# Mutating a minibinder against a DUF6917 protein

The target was a DUF6917 domain-containing protein from the Terrabacteria group.

Target sequence: MIEDGDKRAVAGVLVKVLVHSRDDRGMRLEEFASRCVRQGEVHELVTTDHGVDDPRIDRVGFLGFTEISHGGVIDRGDEVHIGGEYVGKVLGFDACHFPNHYNILIHRDAPVTGEQIALTPESPVRFGVRG

Starting binder: SRLREVLFHRFFKAIIDRLEKLVQENPGLTYRELSRKALKIAREYEREVRRAAPRRVRDWFLISKEDGLFLIEVVRHIKRKGVKLSYGKPFDPN

Structure prediction before any mutation:
Amino acid sequence: MIEDGDKRAVAGVLVKVLVHSRDDRGMRLEEFASRCVRQGEVHELVTTDHGVDDPRIDRVGFLGFTEISHGGVIDRGDEVHIGGEYVGKVLGFDACHFPNHYNILIHRDAPVTGEQIALTPESPVRFGVRG
Amino acid sequence: SRLREVLFHRFFKAIIDRLEKLVQENPGLTYRELSRKALKIAREYEREVRRAAPRRVRDWFLISKEDGLFLIEVVRHIKRKGVKLSYGKPFDPN
Repeated sequence: MIEDGDKRAVAGVLVKVLVHSRDDRGMRLEEFASRCVRQGEVHELVTTDHGVDDPRIDRVGFLGFTEISHGGVIDRGDEVHIGGEYVGKVLGFDACHFPNHYNILIHRDAPVTGEQIALTPESPVRFGVRG
Repeated sequence: SRLREVLFHRFFKAIIDRLEKLVQENPGLTYRELSRKALKIAREYEREVRRAAPRRVRDWFLISKEDGLFLIEVVRHIKRKGVKLSYGKPFDPN
């Protein structure tokens, strides 16, 4: 039905840009392919060239933190655009250690940092199917 | 405050759990019918929690218009995908 169309796109705003990368991070994907996020939540954005079947996510580039402005559901495979530029597709989610925040993992052919792709604070962030 | 964030998270998670149950128990309802019931459940729970809460913290348990839109998307997702959603703790900058 019409109500069964595309989901509401999730949007956020970058509140911090990160500049480091790791080749030994040791993240693990949660089994869930979807995560609901609410307005006001802050989540870390991380790029990787690892895939959904990798048991360990080691090679990462940190983009930054986004504060959610329009909540909804983020799904594996959602396109990620920051500042209007395509960054990659959601790979999944990693449950961080204490303190409790979650990484949103974004697949790319190569990991990149927020500094490397010239991200700036206040840049709009969008998750969704072909925004 | 940290306490306010923890309590609001538990409050909101309880709403999401109720919405999962709503969808599971009513497979024949349309998205529009589920959305209406979801908002009703959320508002009824909001009133219940606020009534039970100490006066000084009652304003911590409010569902905004944006939260309502988010909850509708949650219900649509559960009905469409048939899977449980992950809803974790908010970011703690401390």

All structures here were computed rather than measured, so every effect on binding is a prediction too.

## 1. p.Ser86Val and p.Phe91Val

The binder mutations p.Ser86Val and p.Phe91Val left predicted affinity about the same. In the binder's loop, Ser86 had hydrogen-bonded to target Arg35 and paired backbones with target Cys36. Val86 lost those bonds but stayed against target Phe32 and packed on Arg35, perhaps an even trade. Binder Phe91 had only grazed target Asn100, and Val91 had no lasting contact. The starting design was kept.

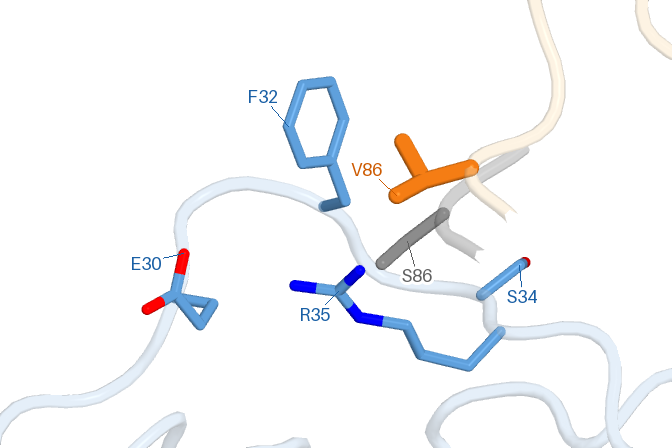
The p.Ser86Val site, with the old side chain gray, the new one orange, and target Glu30, Phe32, Ser34 and Arg35 blue. In every panel, a dashed line is a polar contact in that particular model; the text goes by what most predictions agree on, which may be fewer bonds.

## 2. p.Tyr31Phe

With p.Tyr31Phe, in the binder's second helix, predicted affinity was much higher. Tyr31 had rested on target Glu3 and Asp4 and hydrogen-bonded to Asp4. Phe31, lacking the hydroxyl, lost that bond but kept the packing and reached target Ile2. Binder Ser35 and Ile72 also closed on Ile2, and binder Glu73 met target Gly72. A less polar side chain may have suited the target's N-terminal stretch better. This mutant became the best design so far.

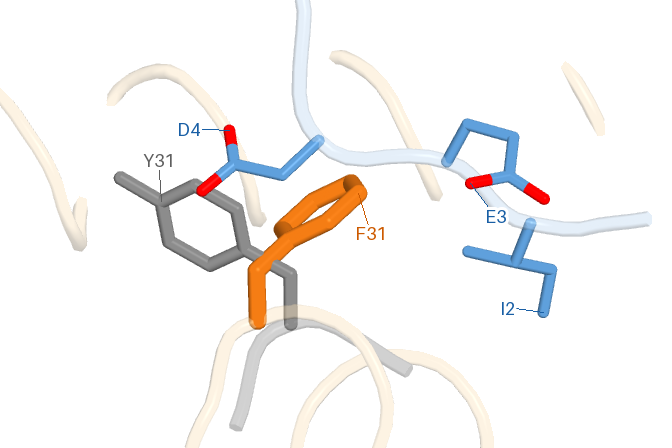
The p.Tyr31Phe site with target Ile2, Glu3 and Asp4.

## 3. p.Leu85Pro and p.Phe91Asp

The loop mutations p.Leu85Pro and p.Phe91Asp gave higher predicted affinity, and both were carried forward. Binder Pro85 covered target Ser34, Cys36 and Val73 just as leucine had, while Asp91 gave up the phenylalanine's contact with target Asn100. Hydrogen bonds from binder Ser86 to target Glu30 and from binder Tyr87 to target Glu41 also disappeared, so the contacts did not explain the gain. Proline may have stiffened the loop, or aspartate may have suited an exposed position, but neither was tested alone.

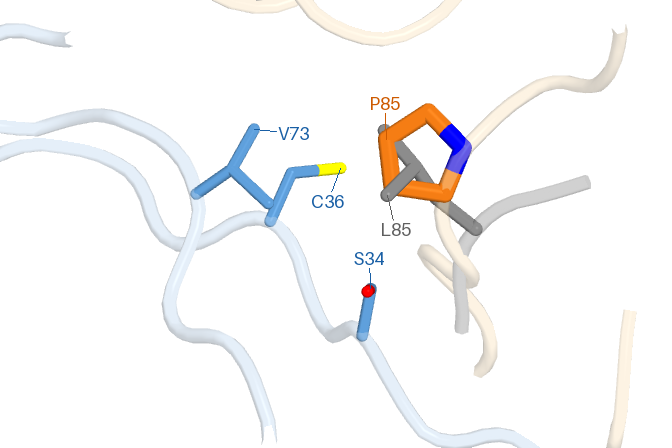
The p.Leu85Pro site with target Ser34, Cys36 and Val73.

## 4. p.Phe8Arg and p.Ser86Leu

Predicted affinity hardly moved with p.Phe8Arg and p.Ser86Leu. In the binder's first helix, Phe8 had leaned on target Arg38, and arginine put a like charge beside it. Binder Leu86 added packing on target Arg35 but lost the backbone pairing with Ser34. The first helix gained contacts with target Phe98 and Pro99, which may have offset the losses. Neither mutation was kept.

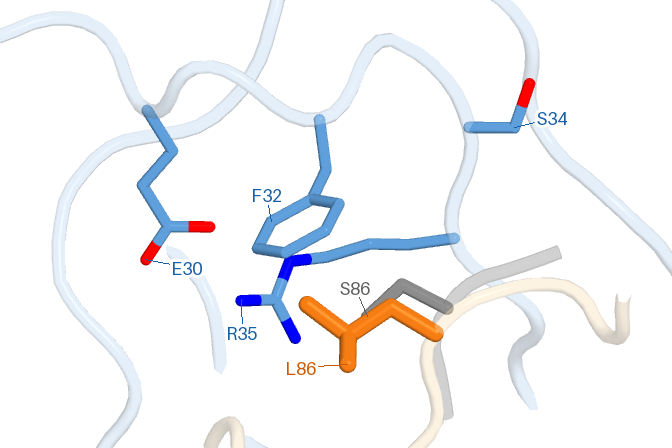
The p.Ser86Leu site with target Glu30, Phe32, Ser34 and Arg35.

## 5. p.Val74Ala and p.Asp91Leu

The mutant carrying p.Val74Ala and p.Asp91Leu had lower predicted affinity than the best design so far and was dropped. Val74, in the binder's third helix, had touched target Cys36, a contact the shorter alanine did not maintain. Binder Leu91 reached target Pro99, whereas aspartate had lacked a steady partner. The cost could have come from lost hydrophobic packing, from removing the loop's aspartate, or from both.

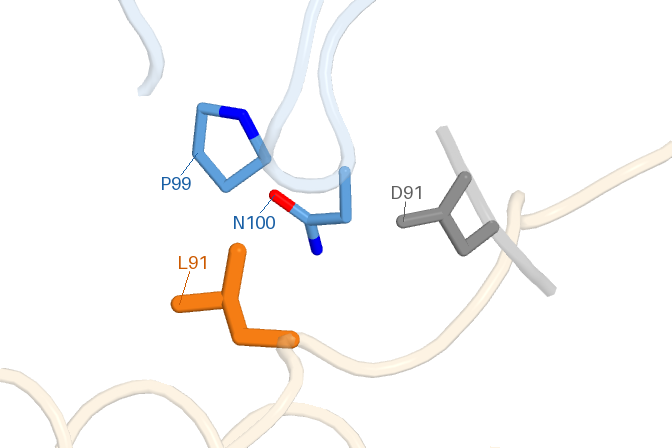
The p.Asp91Leu site with target Pro99 and Asn100, the old binder overlaid on the new pose.

## 6. p.Phe70Ser and p.Arg76His

Combining p.Phe70Ser and p.Arg76His in the third helix made predicted affinity much lower, and both were discarded. Binder Phe70 had spanned target Cys36, Val37, Arg38, Gly71 and Gly72. Binder Arg76 had hydrogen-bonded to the backbone of target Glu3 and Gly5 and lain against Lys7. The mutant could not be placed reliably, so its contacts were unknown. Serine probably left the ring's site unfilled, although histidine's shorter reach may also have mattered.

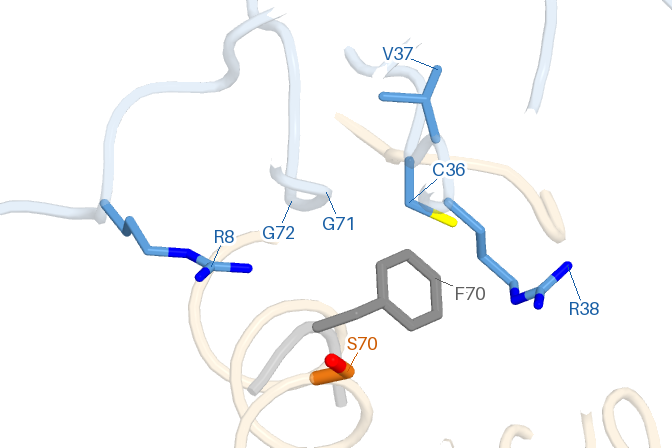
The p.Phe70Ser site, overlaid on the earlier design's pose, with target Arg8, Cys36, Val37, Arg38, Gly71 and Gly72.

## 7. p.Ser35Val and p.Pro90Leu

After p.Ser35Val and p.Pro90Leu, predicted affinity was essentially unchanged. Binder Ser35, in the second helix, had touched target Ile2, and Pro90, in the binder's loop, had touched target Ala95 and Cys96. Neither replacement held a steady contact, and binder Phe31 and Ile72 also left Ile2. That suggested Ile2 packing was dispensable and did not by itself explain the effect of p.Tyr31Phe. The pair was not retained.

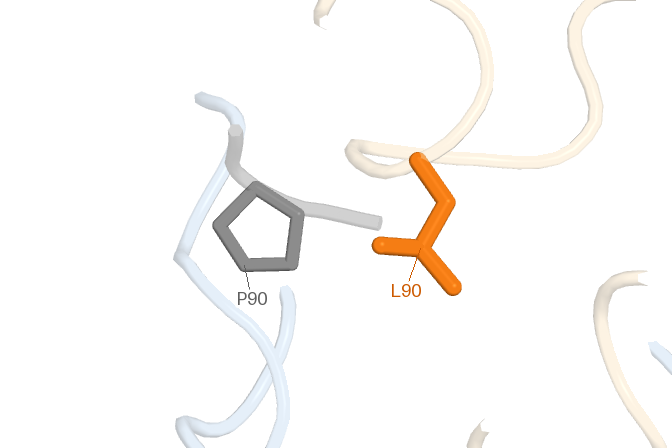
The p.Pro90Leu site, the old binder overlaid on the new pose, with no target residue near enough to draw.

## 8. p.Phe8Glu and p.Glu66Asp

Together, p.Phe8Glu and p.Glu66Asp produced higher predicted affinity and joined the best design so far. In the binder's third helix, Asp66 preserved the salt bridge to target Arg8, the packing on Gln39 and the hydrogen bond to the Gly71 backbone, while adding contact with His70. Binder Glu8 lost the ring's packing on target Arg38 and formed no lasting salt bridge. Binder Arg76 gained a bond to the backbone of target Asp4 and lost its bond to Glu3.

The shorter acid may have fitted more snugly, or extra negative charge may have complemented the target's arginines from a distance. The two contributions could not be separated.

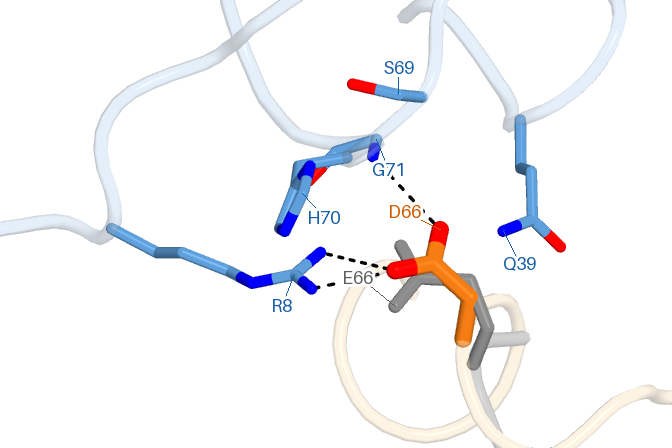
The p.Glu66Asp site with target Arg8, Gln39, Ser69, His70 and Gly71.

## 9. p.Val6Tyr

On its own, p.Val6Tyr made no appreciable difference to predicted affinity. Neither valine nor tyrosine at this position in the binder's first helix engaged the target consistently, so the larger ring presumably had little to pack against. Val6 stayed.

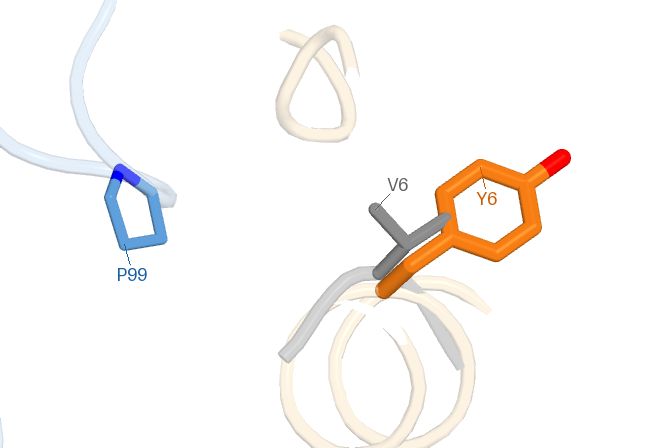
The p.Val6Tyr site with target Pro99.

## 10. p.Asp66Ser and p.Ser86Val

Predicted affinity stayed about level with p.Asp66Ser and p.Ser86Val, and neither was adopted. Binder Ser66 hydrogen-bonded to target Gln39 but lost the salt bridge to Arg8 and the contacts with His70 and Gly71. Binder Val86 kept the backbone pairing with target Ser34 and Cys36 and added packing on Arg35. Either the salt bridge contributed little, or new packing, including that of the first helix on target Phe98 and Pro99, compensated.

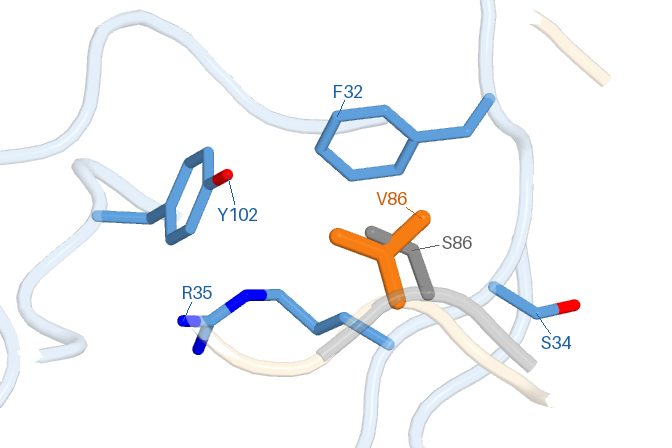
The p.Ser86Val site with target Phe32, Ser34, Arg35 and Tyr102.

## 11. p.Leu69Tyr and p.Tyr87Gln

With p.Leu69Tyr and p.Tyr87Gln, predicted affinity was far lower, and the pair was set aside. Leu69, in the binder's third helix, had lain against target Arg8, while Tyr87 in the binder's loop had covered target Cys36 and Arg38. No trustworthy bound arrangement emerged for the mutant. Tyrosine may have crowded Arg8, or glutamine may have failed to replace a broad aromatic surface.

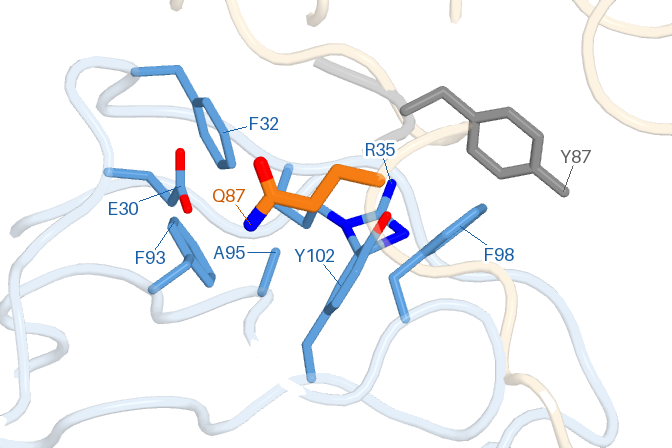
The p.Tyr87Gln site, overlaid on the earlier design's pose, with target residues including Phe32, Arg35, Phe98 and Tyr102.

## 12. p.Glu5Arg and p.Ser86Pro

Introducing p.Glu5Arg and p.Ser86Pro gave similar predicted affinity. In the binder's first helix, Glu5 had brushed target Asn100, whereas Arg5 settled on Pro99. Binder Pro86, which has no backbone NH, lost the bond to target Ser34 but kept the one to Cys36 and packed against Phe32 and Arg35. The position again appeared tolerant, and neither mutation went forward.

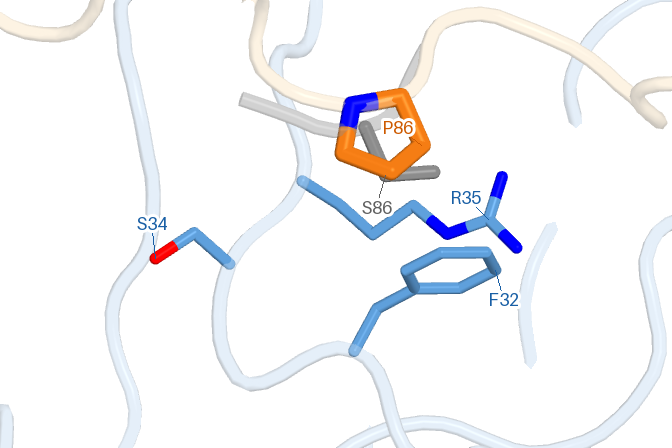
The p.Ser86Pro site with target Phe32, Ser34 and Arg35.

## 13. p.Phe70Asp and p.Arg80His

The third-helix mutations p.Phe70Asp and p.Arg80His sent predicted affinity much lower and were rejected. Binder Arg80 had formed a salt bridge with target Asp4 and a hydrogen bond to the Gly5 backbone, a role poorly suited to a short, mostly neutral histidine. Aspartate replaced the ring lying across target Cys36 to Arg38 with a small charged group that is costly to bury. Either could have hurt, but the mutant's placement was too uncertain to tell.

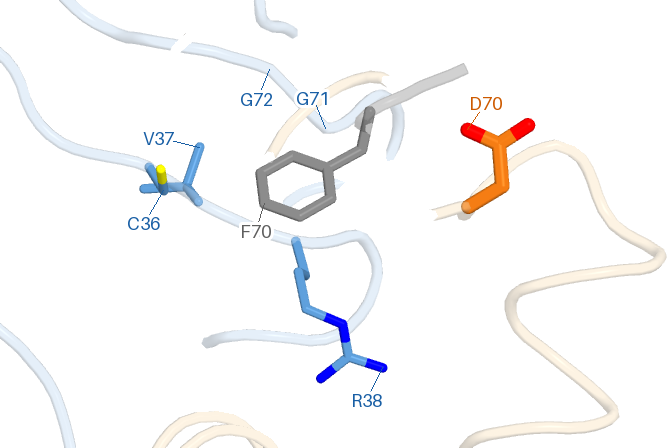
The p.Phe70Asp site, overlaid on the earlier design's pose, with target Cys36, Val37, Arg38, Gly71 and Gly72.

## 14. p.Phe70Lys

Tested alone, p.Phe70Lys gave much lower predicted affinity and no dependable model of the complex. This isolated the importance of binder Phe70, which was retained. Its flat ring probably suited the backbone surface of target Gly71 and Gly72 and the neighboring Cys36 and Val37. A flexible, charged lysine would match that surface poorly, as would the serine and aspartate tried earlier.

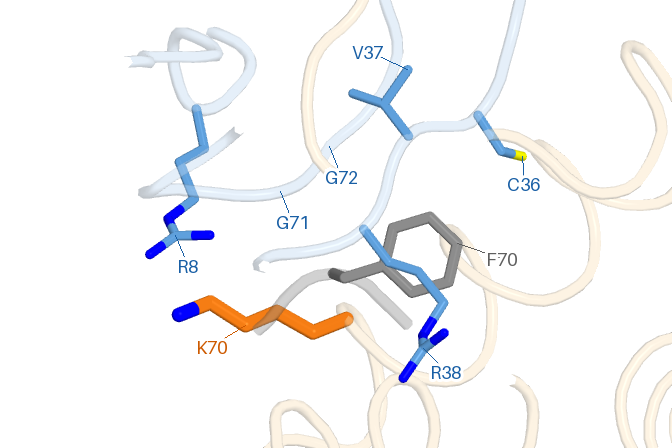
The p.Phe70Lys site, overlaid on the earlier design's pose, with target Arg8, Cys36, Val37, Arg38, Gly71 and Gly72.

## 15. p.Phe31Leu and p.Pro90Lys

The mutant with p.Phe31Leu and p.Pro90Lys roughly matched the best design so far in predicted affinity and did not replace it. Binder Leu31 sat on target Asp4 as phenylalanine had, suggesting that a nonpolar side chain sufficed there, aromatic or not. Binder Pro90 had only skimmed target Phe98, and Lys90 found no regular partner.

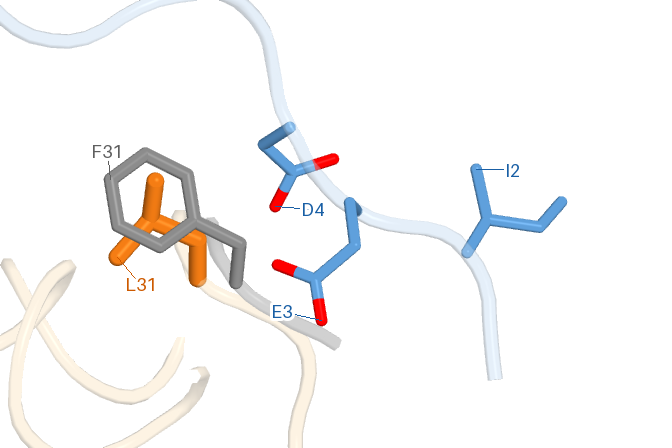
The p.Phe31Leu site with target Ile2, Glu3 and Asp4.

## 16. p.Glu73Asp and p.Lys89Asn

Pairing p.Glu73Asp with p.Lys89Asn brought no clear change in predicted affinity, and neither was kept. In the binder's third helix, Asp73 still touched target Lys7 and bonded to the Arg8 backbone, but lost packing on Arg8 and Gly72. In the binder's loop, Lys89 had scarcely reached target Phe98 and Tyr102. Asn89 packed against Phe98 and Pro99 and bonded through its backbone to Tyr102, possibly balancing the loss.

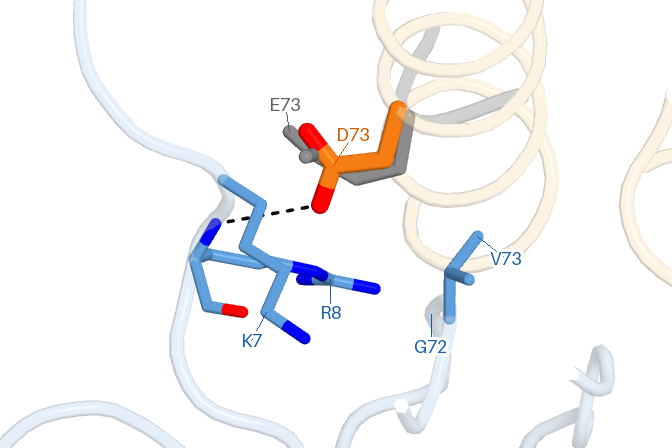
The p.Glu73Asp site with target Lys7, Arg8, Gly72 and Val73.

## The best design and what the predictions favored

The best design overall carried p.Phe8Glu, p.Tyr31Phe, p.Glu66Asp, p.Leu85Pro and p.Phe91Asp. Its predicted affinity was much higher than the starting binder's, and its interface was modeled with confidence.

Final binder: SRLREVLEHRFFKAIIDRLEKLVQENPGLTFRELSRKALKIAREYEREVRRAAPRRVRDWFLISKDDGLFLIEVVRHIKRKGVKPSYGKPDDPN

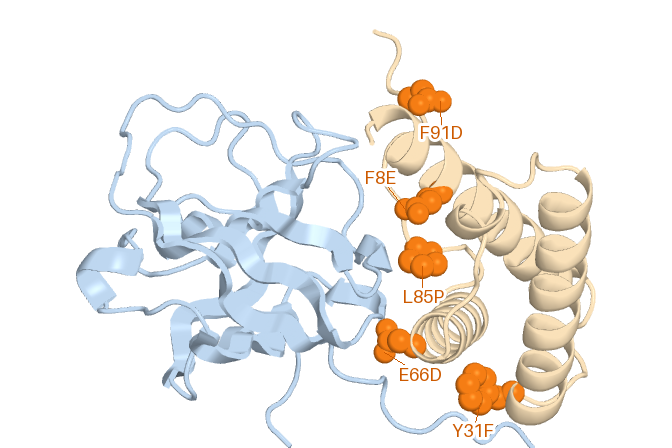
The final complex, with the target pale blue, the binder pale orange and side chains differing from the start as orange spheres.

The predictions favored an interface built on the binder's third helix, with the ring of Phe70 over target Cys36 to Arg38, Gly71 and Gly72. Complementary charges surrounded it: binder Asp66 met target Arg8, binder Asp67 met target Arg38, and binder Arg80 met target Asp4. Binder Leu69, Glu73 and Arg76 also held the target's N-terminal stretch, where binder position 31 favored nonpolar phenylalanine or leucine over tyrosine.

In the binder's loop, the favored arrangement had Pro85 and Tyr87 against target Cys36, and aspartate at 91. Position 86 paired through its backbone and tolerated serine, valine, leucine or proline, while positions 5, 6, 35, 89 and 90 also looked permissive.

The clearest thing to avoid was a charged or small polar residue at binder position 70. The predictions also favored keeping binder Leu69, Val74 and Tyr87 for packing and the long, positive Arg76 and Arg80, although each of those was changed only alongside another mutation.